The target is a bacterial dodecin domain-containing protein.

Target sequence: MSPTSNRSRHLEVVAQSKRGMIDAVRQALLGAHRRLGSLDCCEAELLSQIVRKGRTRSYEITLSVTQRPLRQTHGS

Starting nanobody, numbered sequentially along the chain like the target: QVQLVEYGGGSVQAGGYLRLSCVASGSTSSIYVTGWYRQAPGKERELVASIFESGYINYADSVKGRFTISRDNAKNTVYLQMNSLKPEDTAVYYCAAASLSNLNAVYWGQGTQVTVSS

All structures and binding outcomes described here are computed predictions, not laboratory measurements.

The first variant, V33M, ranks worse than the starting design. The binder's Val33, in CDR1, rests against Ile22 and Val25 on the target's helix, and with methionine there the complex cannot be placed reliably. Both side chains are hydrophobic, so shape is the likelier problem: a long, flexible chain may fit this spot less well than a compact, branched one. The starting design remains the current lead.

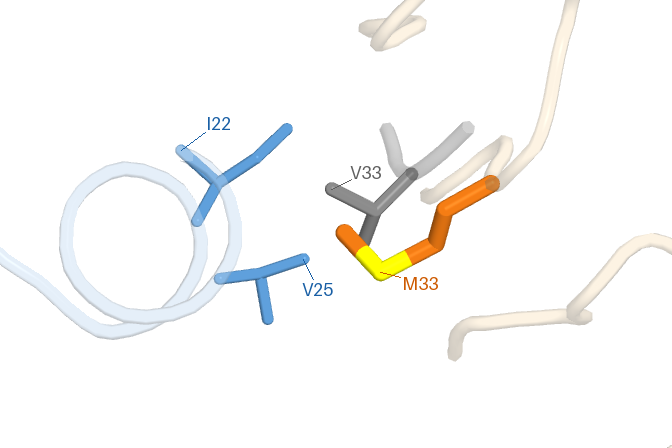
V33M beside target Ile22 and Val25, with the old side chain in gray, the new one in orange and target residues in blue. Throughout, dashed lines are the polar contacts of just the one model drawn; the text follows the consensus of the predictions, so the two can differ.

G35S is also predicted to be harmful. The binder's Gly35, in CDR1, only grazes target Ile22, and the serine variant has no dependable binding mode. Glycine may be leaving room that even a small polar side chain would crowd.

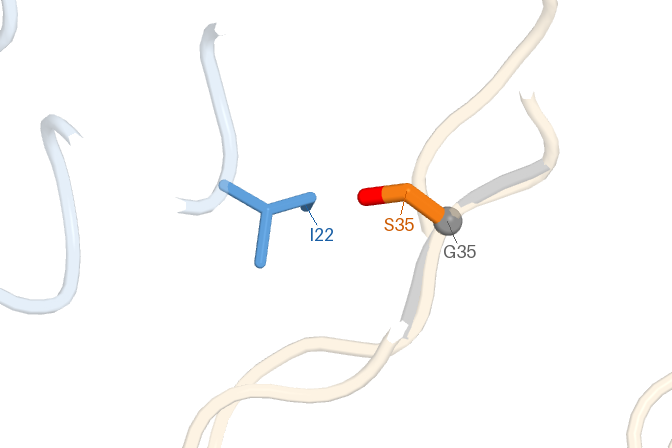
G35S near target Ile22, with the variant laid onto the earlier design's pose.

F52I+A105W gives a poorer predicted binder. In CDR2, Phe52 lies against target Val25 and Leu46, bridging the helix and a strand, while Ala105 in CDR3 just brushes target Arg26. The variant's position on the target is uncertain. Either losing the ring or adding a bulky tryptophan could be responsible.

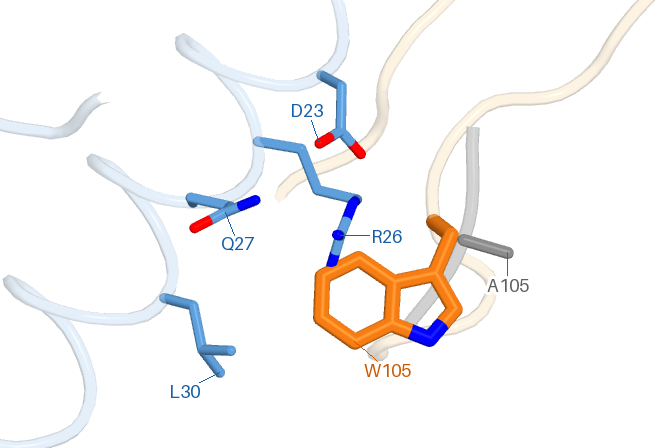
A105W among target Asp23, Arg26, Gln27 and Leu30, with the variant laid onto the earlier design's pose.

With N58R+N102D, predicted affinity is lower. Asn58 in CDR2 hydrogen-bonds to target Gln49, whereas Asn102 in CDR3 has no consistent partner. The variant yields no trustworthy complex. The much longer arginine may disturb the contact with Gln49, but the new negative charge at 102 cannot be ruled out.

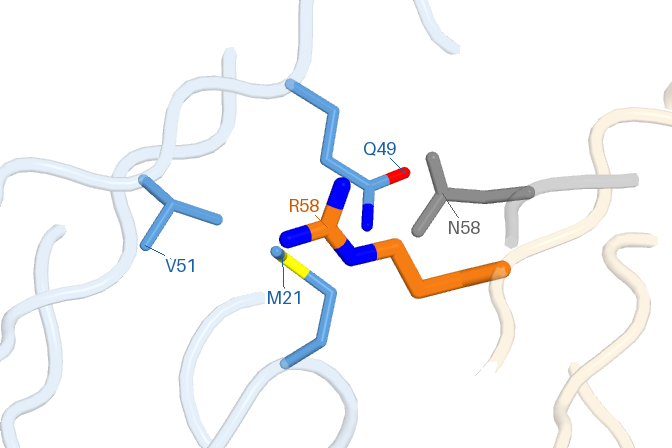
N58R with target Met21, Gln49 and Val51.

Y32G+N58F is expected to hurt. Tyr32 in CDR1 covers target Val25, Leu29 and Ala44 and hydrogen-bonds to the backbone of Ala44. Glycine removes that side chain entirely, and phenylalanine at 58 cannot reproduce asparagine's hydrogen bond to target Gln49. No reliable arrangement emerges, and the two effects cannot be separated.

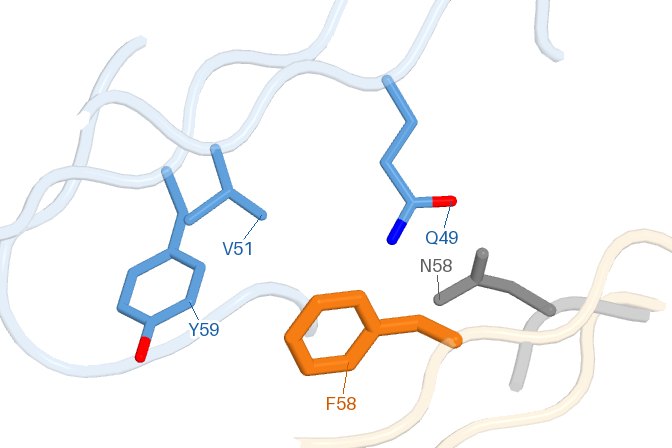
N58F with target Gln49, Val51 and Tyr59.

On its own, A105I ranks worse. The binder's Ala105 has only a glancing contact with target Arg26, yet isoleucine leaves the docking unresolved. So light a contact does not explain the result, though a branched hydrophobic side chain might disturb the shape of CDR3.

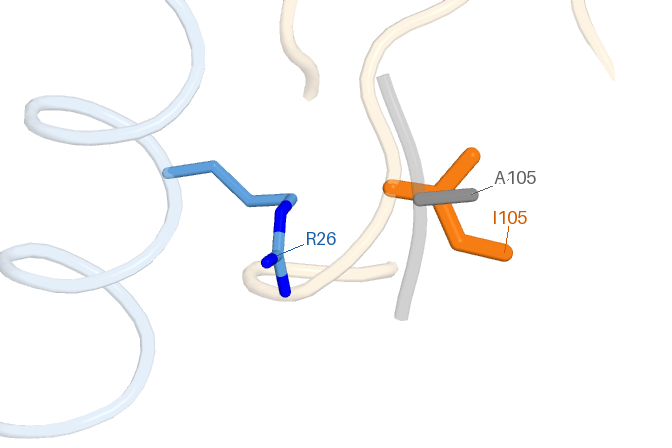
A105I near target Arg26, with the variant laid onto the earlier design's pose.

L103Q lowers predicted affinity. Leu103 in CDR3 nestles against Leu29, Leu30 and His33 of the target, while its backbone hydrogen-bonds to Arg26. With glutamine, the model finds no convincing complex. The two side chains are of broadly similar size, so the likely cost is placing a polar amide against the target's leucines.

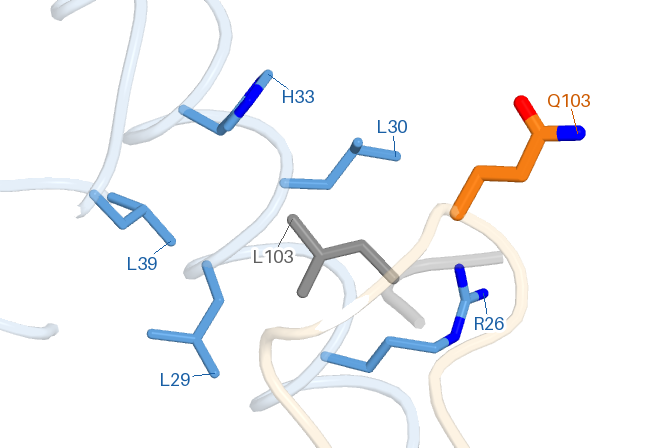
L103Q among target Arg26, Leu29, Leu30, His33 and Leu39, with the variant laid onto the earlier design's pose.

Y32L+A97G+A105E is predicted to be harmless, ranking about level with the current lead. Leu32 keeps the contacts with target Leu29 and Ala44 but gives up Val25 and the hydrogen bond to the Ala44 backbone. In CDR3, Gly97 skims target Ile22 as alanine did, and Glu105 only brushes target Arg26, forming no salt bridge. The tyrosine appears replaceable, at least in this combination. With no gain, the starting design stays.

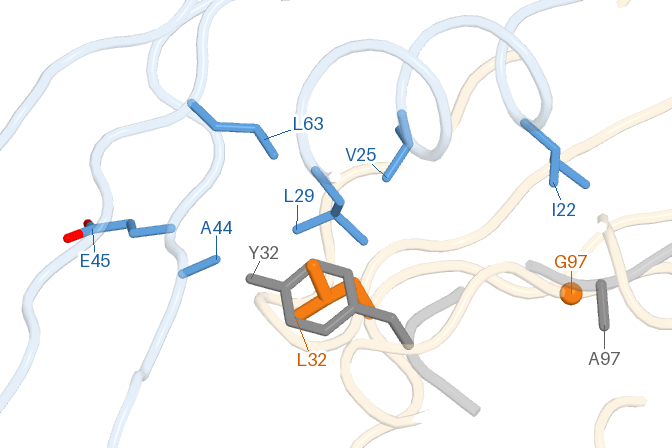
Y32L and A97G with target Ile22, Val25, Leu29, Ala44, Glu45 and Leu63.

F52H makes a poorer predicted binder. The binder's Phe52 sits on target Val25 and Leu46, and the histidine variant cannot be docked with any certainty. Histidine keeps a flat ring, but a smaller and more polar one, which probably suits these hydrocarbon side chains less well.

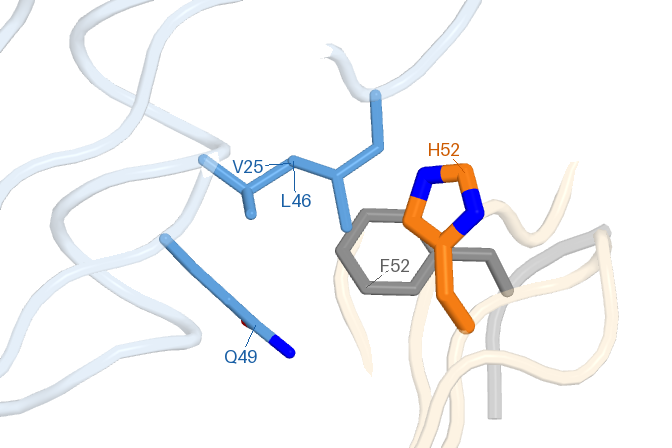
F52H with target Val25, Leu46 and Gln49.

F52V ranks worse too, again without a well-defined complex. Valine is hydrophobic, but it is probably too short to span target Val25 and Leu46 as phenylalanine does. Together with the histidine result, this suggests that binder position 52 needs both size and nonpolar character.

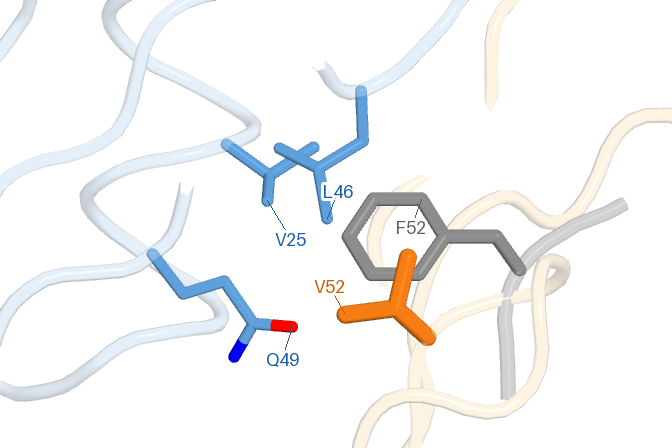
F52V with target Val25, Leu46 and Gln49.

A98V is predicted to be helpful. Ala98 in CDR3 touches target Arg26, and valine keeps that contact while also reaching Ile22. Its extra methyl groups plausibly fill space against the helix. Elsewhere, binder Leu103 loses touch with target His33 and binder Val106 with Arg26, but the balance is favorable, and this variant becomes the current lead.

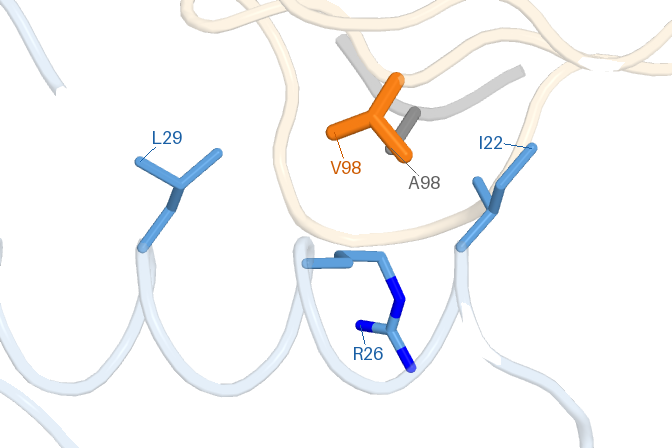
A98V with target Ile22, Arg26 and Leu29.

Added to that lead, V106N is expected to hurt. Val106 in CDR3 leans on target Ile22, and asparagine leaves the binding mode in doubt. An amide next to isoleucine likely gives up hydrophobic contact without finding a hydrogen-bond partner in return. Valine is kept.

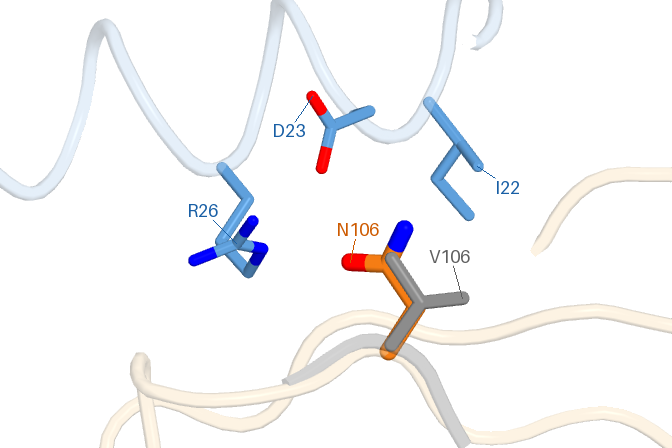
V106N with target Ile22, Asp23 and Arg26.

L100T+N104S gives a better predicted binder. Both positions are in CDR3. In the current lead, Leu100 contacts Leu29 on the target's helix, whereas the smaller Thr100 meets Leu39 in a target loop. Ser104, like the asparagine before it, only grazes target Arg26. These modest shifts do not clearly explain the gain, and neither mutation can be credited alone. Both are carried forward.

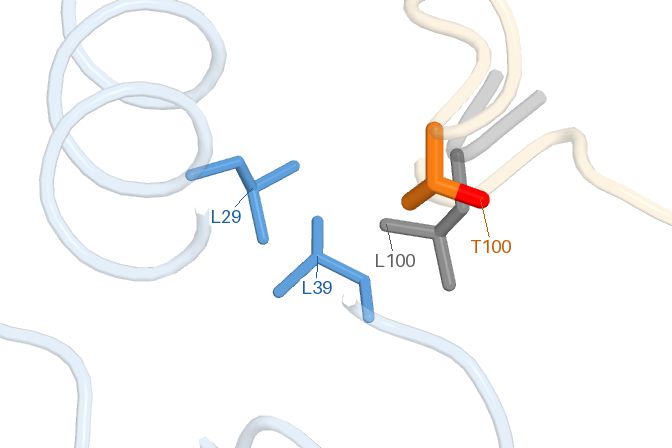
L100T with target Leu29 and Leu39.

With V33I+E53N+N58K, predicted affinity is much higher. Ile33 retains valine's contacts with target Ile22 and Val25 and adds Met21. Unlike the methionine tried earlier, it grows while staying branched near the backbone. In CDR2, Glu53 had no lasting contact, but Asn53 hydrogen-bonds to the backbone of target Cys42 and Ala44 and lies against Glu43. A neutral amide suits exposed strand backbone, and it may also relieve repulsion from the target's Glu43 and Glu45. Lys58 trades the hydrogen bond to target Gln49 for contact with Leu46, so that bond is not indispensable.

Nearby, binder Tyr32 shifts, leaving target Val25, meeting Leu39, and hydrogen-bonding to the backbone of Leu39 and Cys42 instead of Ala44. Binder Leu103 loses its packing contact with target Arg26. The share of each mutation is unknown, and all three enter the current lead.

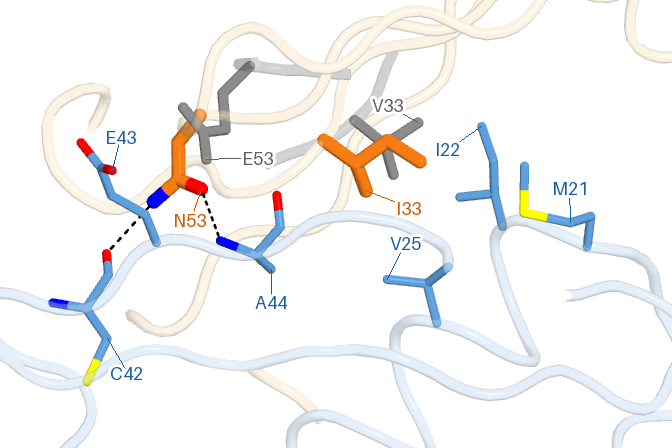
V33I and E53N with target Met21, Ile22, Val25, Cys42, Glu43 and Ala44.

Y32N+S54A+Y56R ranks far worse. Of the target residues Tyr32 reached (Leu29, Leu39, Cys42, Glu43 and Ala44), Asn32 keeps only Leu29. In CDR2, Ala54 loses the hydrogen bond that serine made to the target's Ala44 backbone. Arg56 forms a salt bridge with target Glu45 but gives up tyrosine's contact with Leu46. Binder Asn53 also lets go of target Cys42 and Glu43, and Phe52 of Glu45. The grip on the strand seems to loosen as a whole, and the salt bridge does not compensate. The current lead is unchanged.

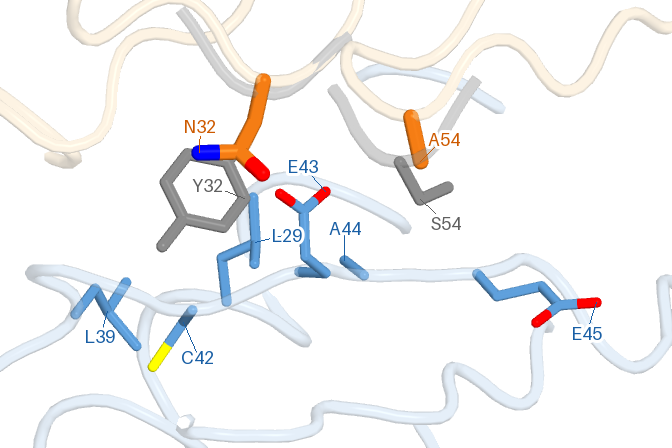
Y32N and S54A with target Leu29, Leu39, Cys42, Glu43, Ala44 and Glu45.

Y32V is expected to help. Val32 touches only target Leu29, dropping tyrosine's other contacts and its hydrogen bonds to the backbone of Leu39 and Cys42. The contacts do not account for this gain, although a compact side chain may let CDR1 settle more easily. Since Asn32 had the same limited reach, the previous variant's large drop probably stems from the CDR2 mutations or from asparagine's own chemistry. Val32 joins the current lead.

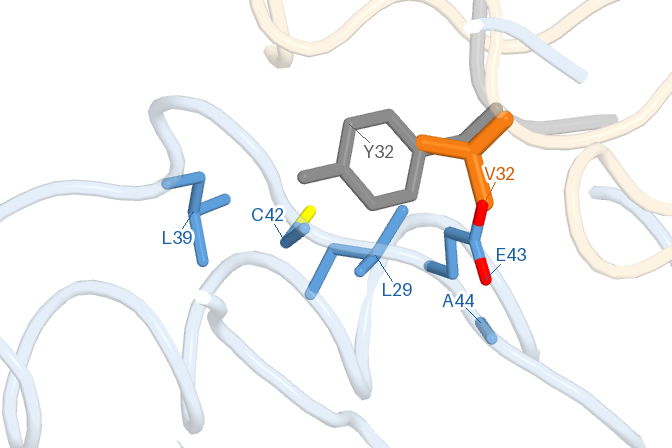
Y32V with target Leu29, Leu39, Cys42, Glu43 and Ala44.

N53Y+L103V is a much poorer predicted binder. Tyr53 finds no stable partner, forfeiting asparagine's hydrogen bonds to the backbone of target Cys42 and Ala44 and its contact with Glu43. The shorter Val103 keeps the backbone hydrogen bond to target Arg26 and the contact with Leu30, but no longer reaches Leu29. Binder Lys58 also leaves target Leu46, while Val106 regains Arg26. Losses on both strand and helix could contribute, and neither mutation is kept.

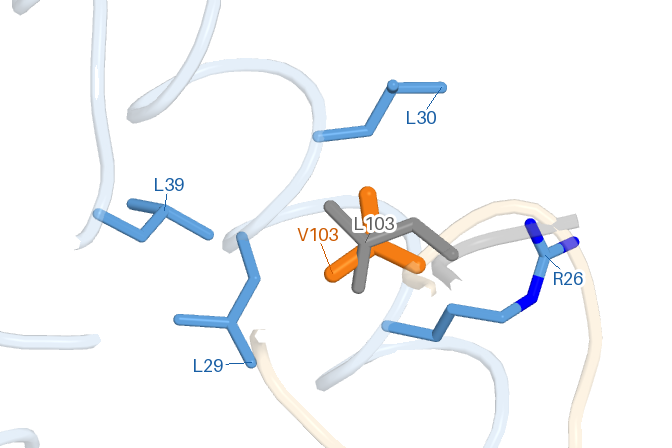
L103V with target Arg26, Leu29, Leu30 and Leu39.

V32T leaves predicted affinity about the same. Threonine has nearly the shape of valine and touches the same target residue, Leu29, while binder Leu103 recovers its packing against target Arg26. Position 32 seems to tolerate a hydroxyl without profiting from it, so valine stays in the current lead.

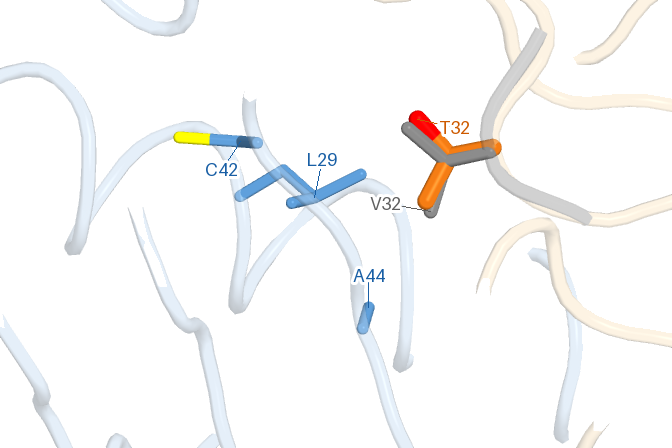
V32T with target Leu29, Cys42 and Ala44.

S50R is predicted to be very harmful. Ser50 in CDR2 has only a faint contact with target Met21, whereas arginine presses against Met21 and hydrogen-bonds to Gln49. In exchange, binder Ile33 and framework Leu47 lose Met21, and framework Tyr37 loses its hydrogen bond to the backbone of target Ile22. The large side chain appears to wedge the start of the helix away from its partners, costing more than its own contacts return. Serine is retained.

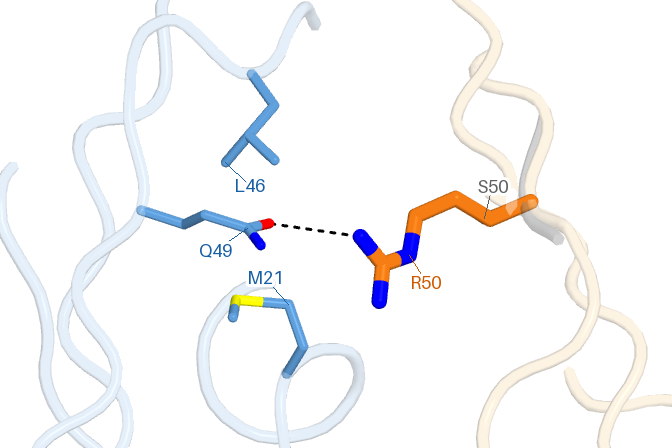
S50R with target Met21, Leu46 and Gln49.

The best design overall carries Y32V+V33I+E53N+N58K+A98V+L100T+N104S. It ranks far better than the starting nanobody, and its interface is predicted with confidence.

Final sequence: QVQLVEYGGGSVQAGGYLRLSCVASGSTSSIVITGWYRQAPGKERELVASIFNSGYIKYADSVKGRFTISRDNAKNTVYLQMNSLKPEDTAVYYCAAVSTSNLSAVYWGQGTQVTVSS

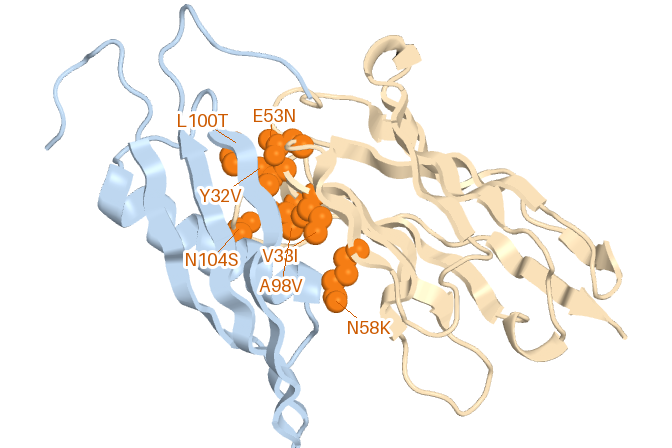
The whole final complex, with the target in pale blue, the binder in pale orange and the side chains that differ from the start as orange spheres.

The predictions favor a binder that covers the target's helix with closely fitted hydrophobic side chains. Target Ile22 is the hub, met by the binder's Ile33, Val98 and Val106 and by framework Tyr37 and Leu47, with Tyr37 also hydrogen-bonding to its backbone. Ile33 and Leu47 enclose target Met21 as well. Farther along, Leu103 covers target Leu29 and Leu30 and bonds through its backbone to Arg26. A compact valine or threonine at binder position 32 is enough against Leu29, and Thr100 meets the target's loop at Leu39.

On the strand side, the models favor a large nonpolar ring at binder position 52, where phenylalanine reaches target Val25, Ala44, Glu45, Leu46 and Leu63. Beside it, the best design uses the small polar Asn53 and Ser54 to hydrogen-bond to the target's backbone, at Cys42 and Ala44 for the former and Ala44 for the latter. Tyr56 and Lys58 lie over target Leu46, and framework Glu44 forms a salt bridge with target Arg57. The preferences at 53, 54, 56 and 58 are less certain because those positions changed only in combinations.

The predictions argue against polar amides at binder positions 103 and 106, a smaller side chain at 52, methionine at 33 and isoleucine at 105. They also favor leaving Gly35 and Ser50 small, close to the start of the target's helix. A new hydrogen bond or salt bridge is not expected to help if it comes at the cost of the surrounding fit to the helix and strand.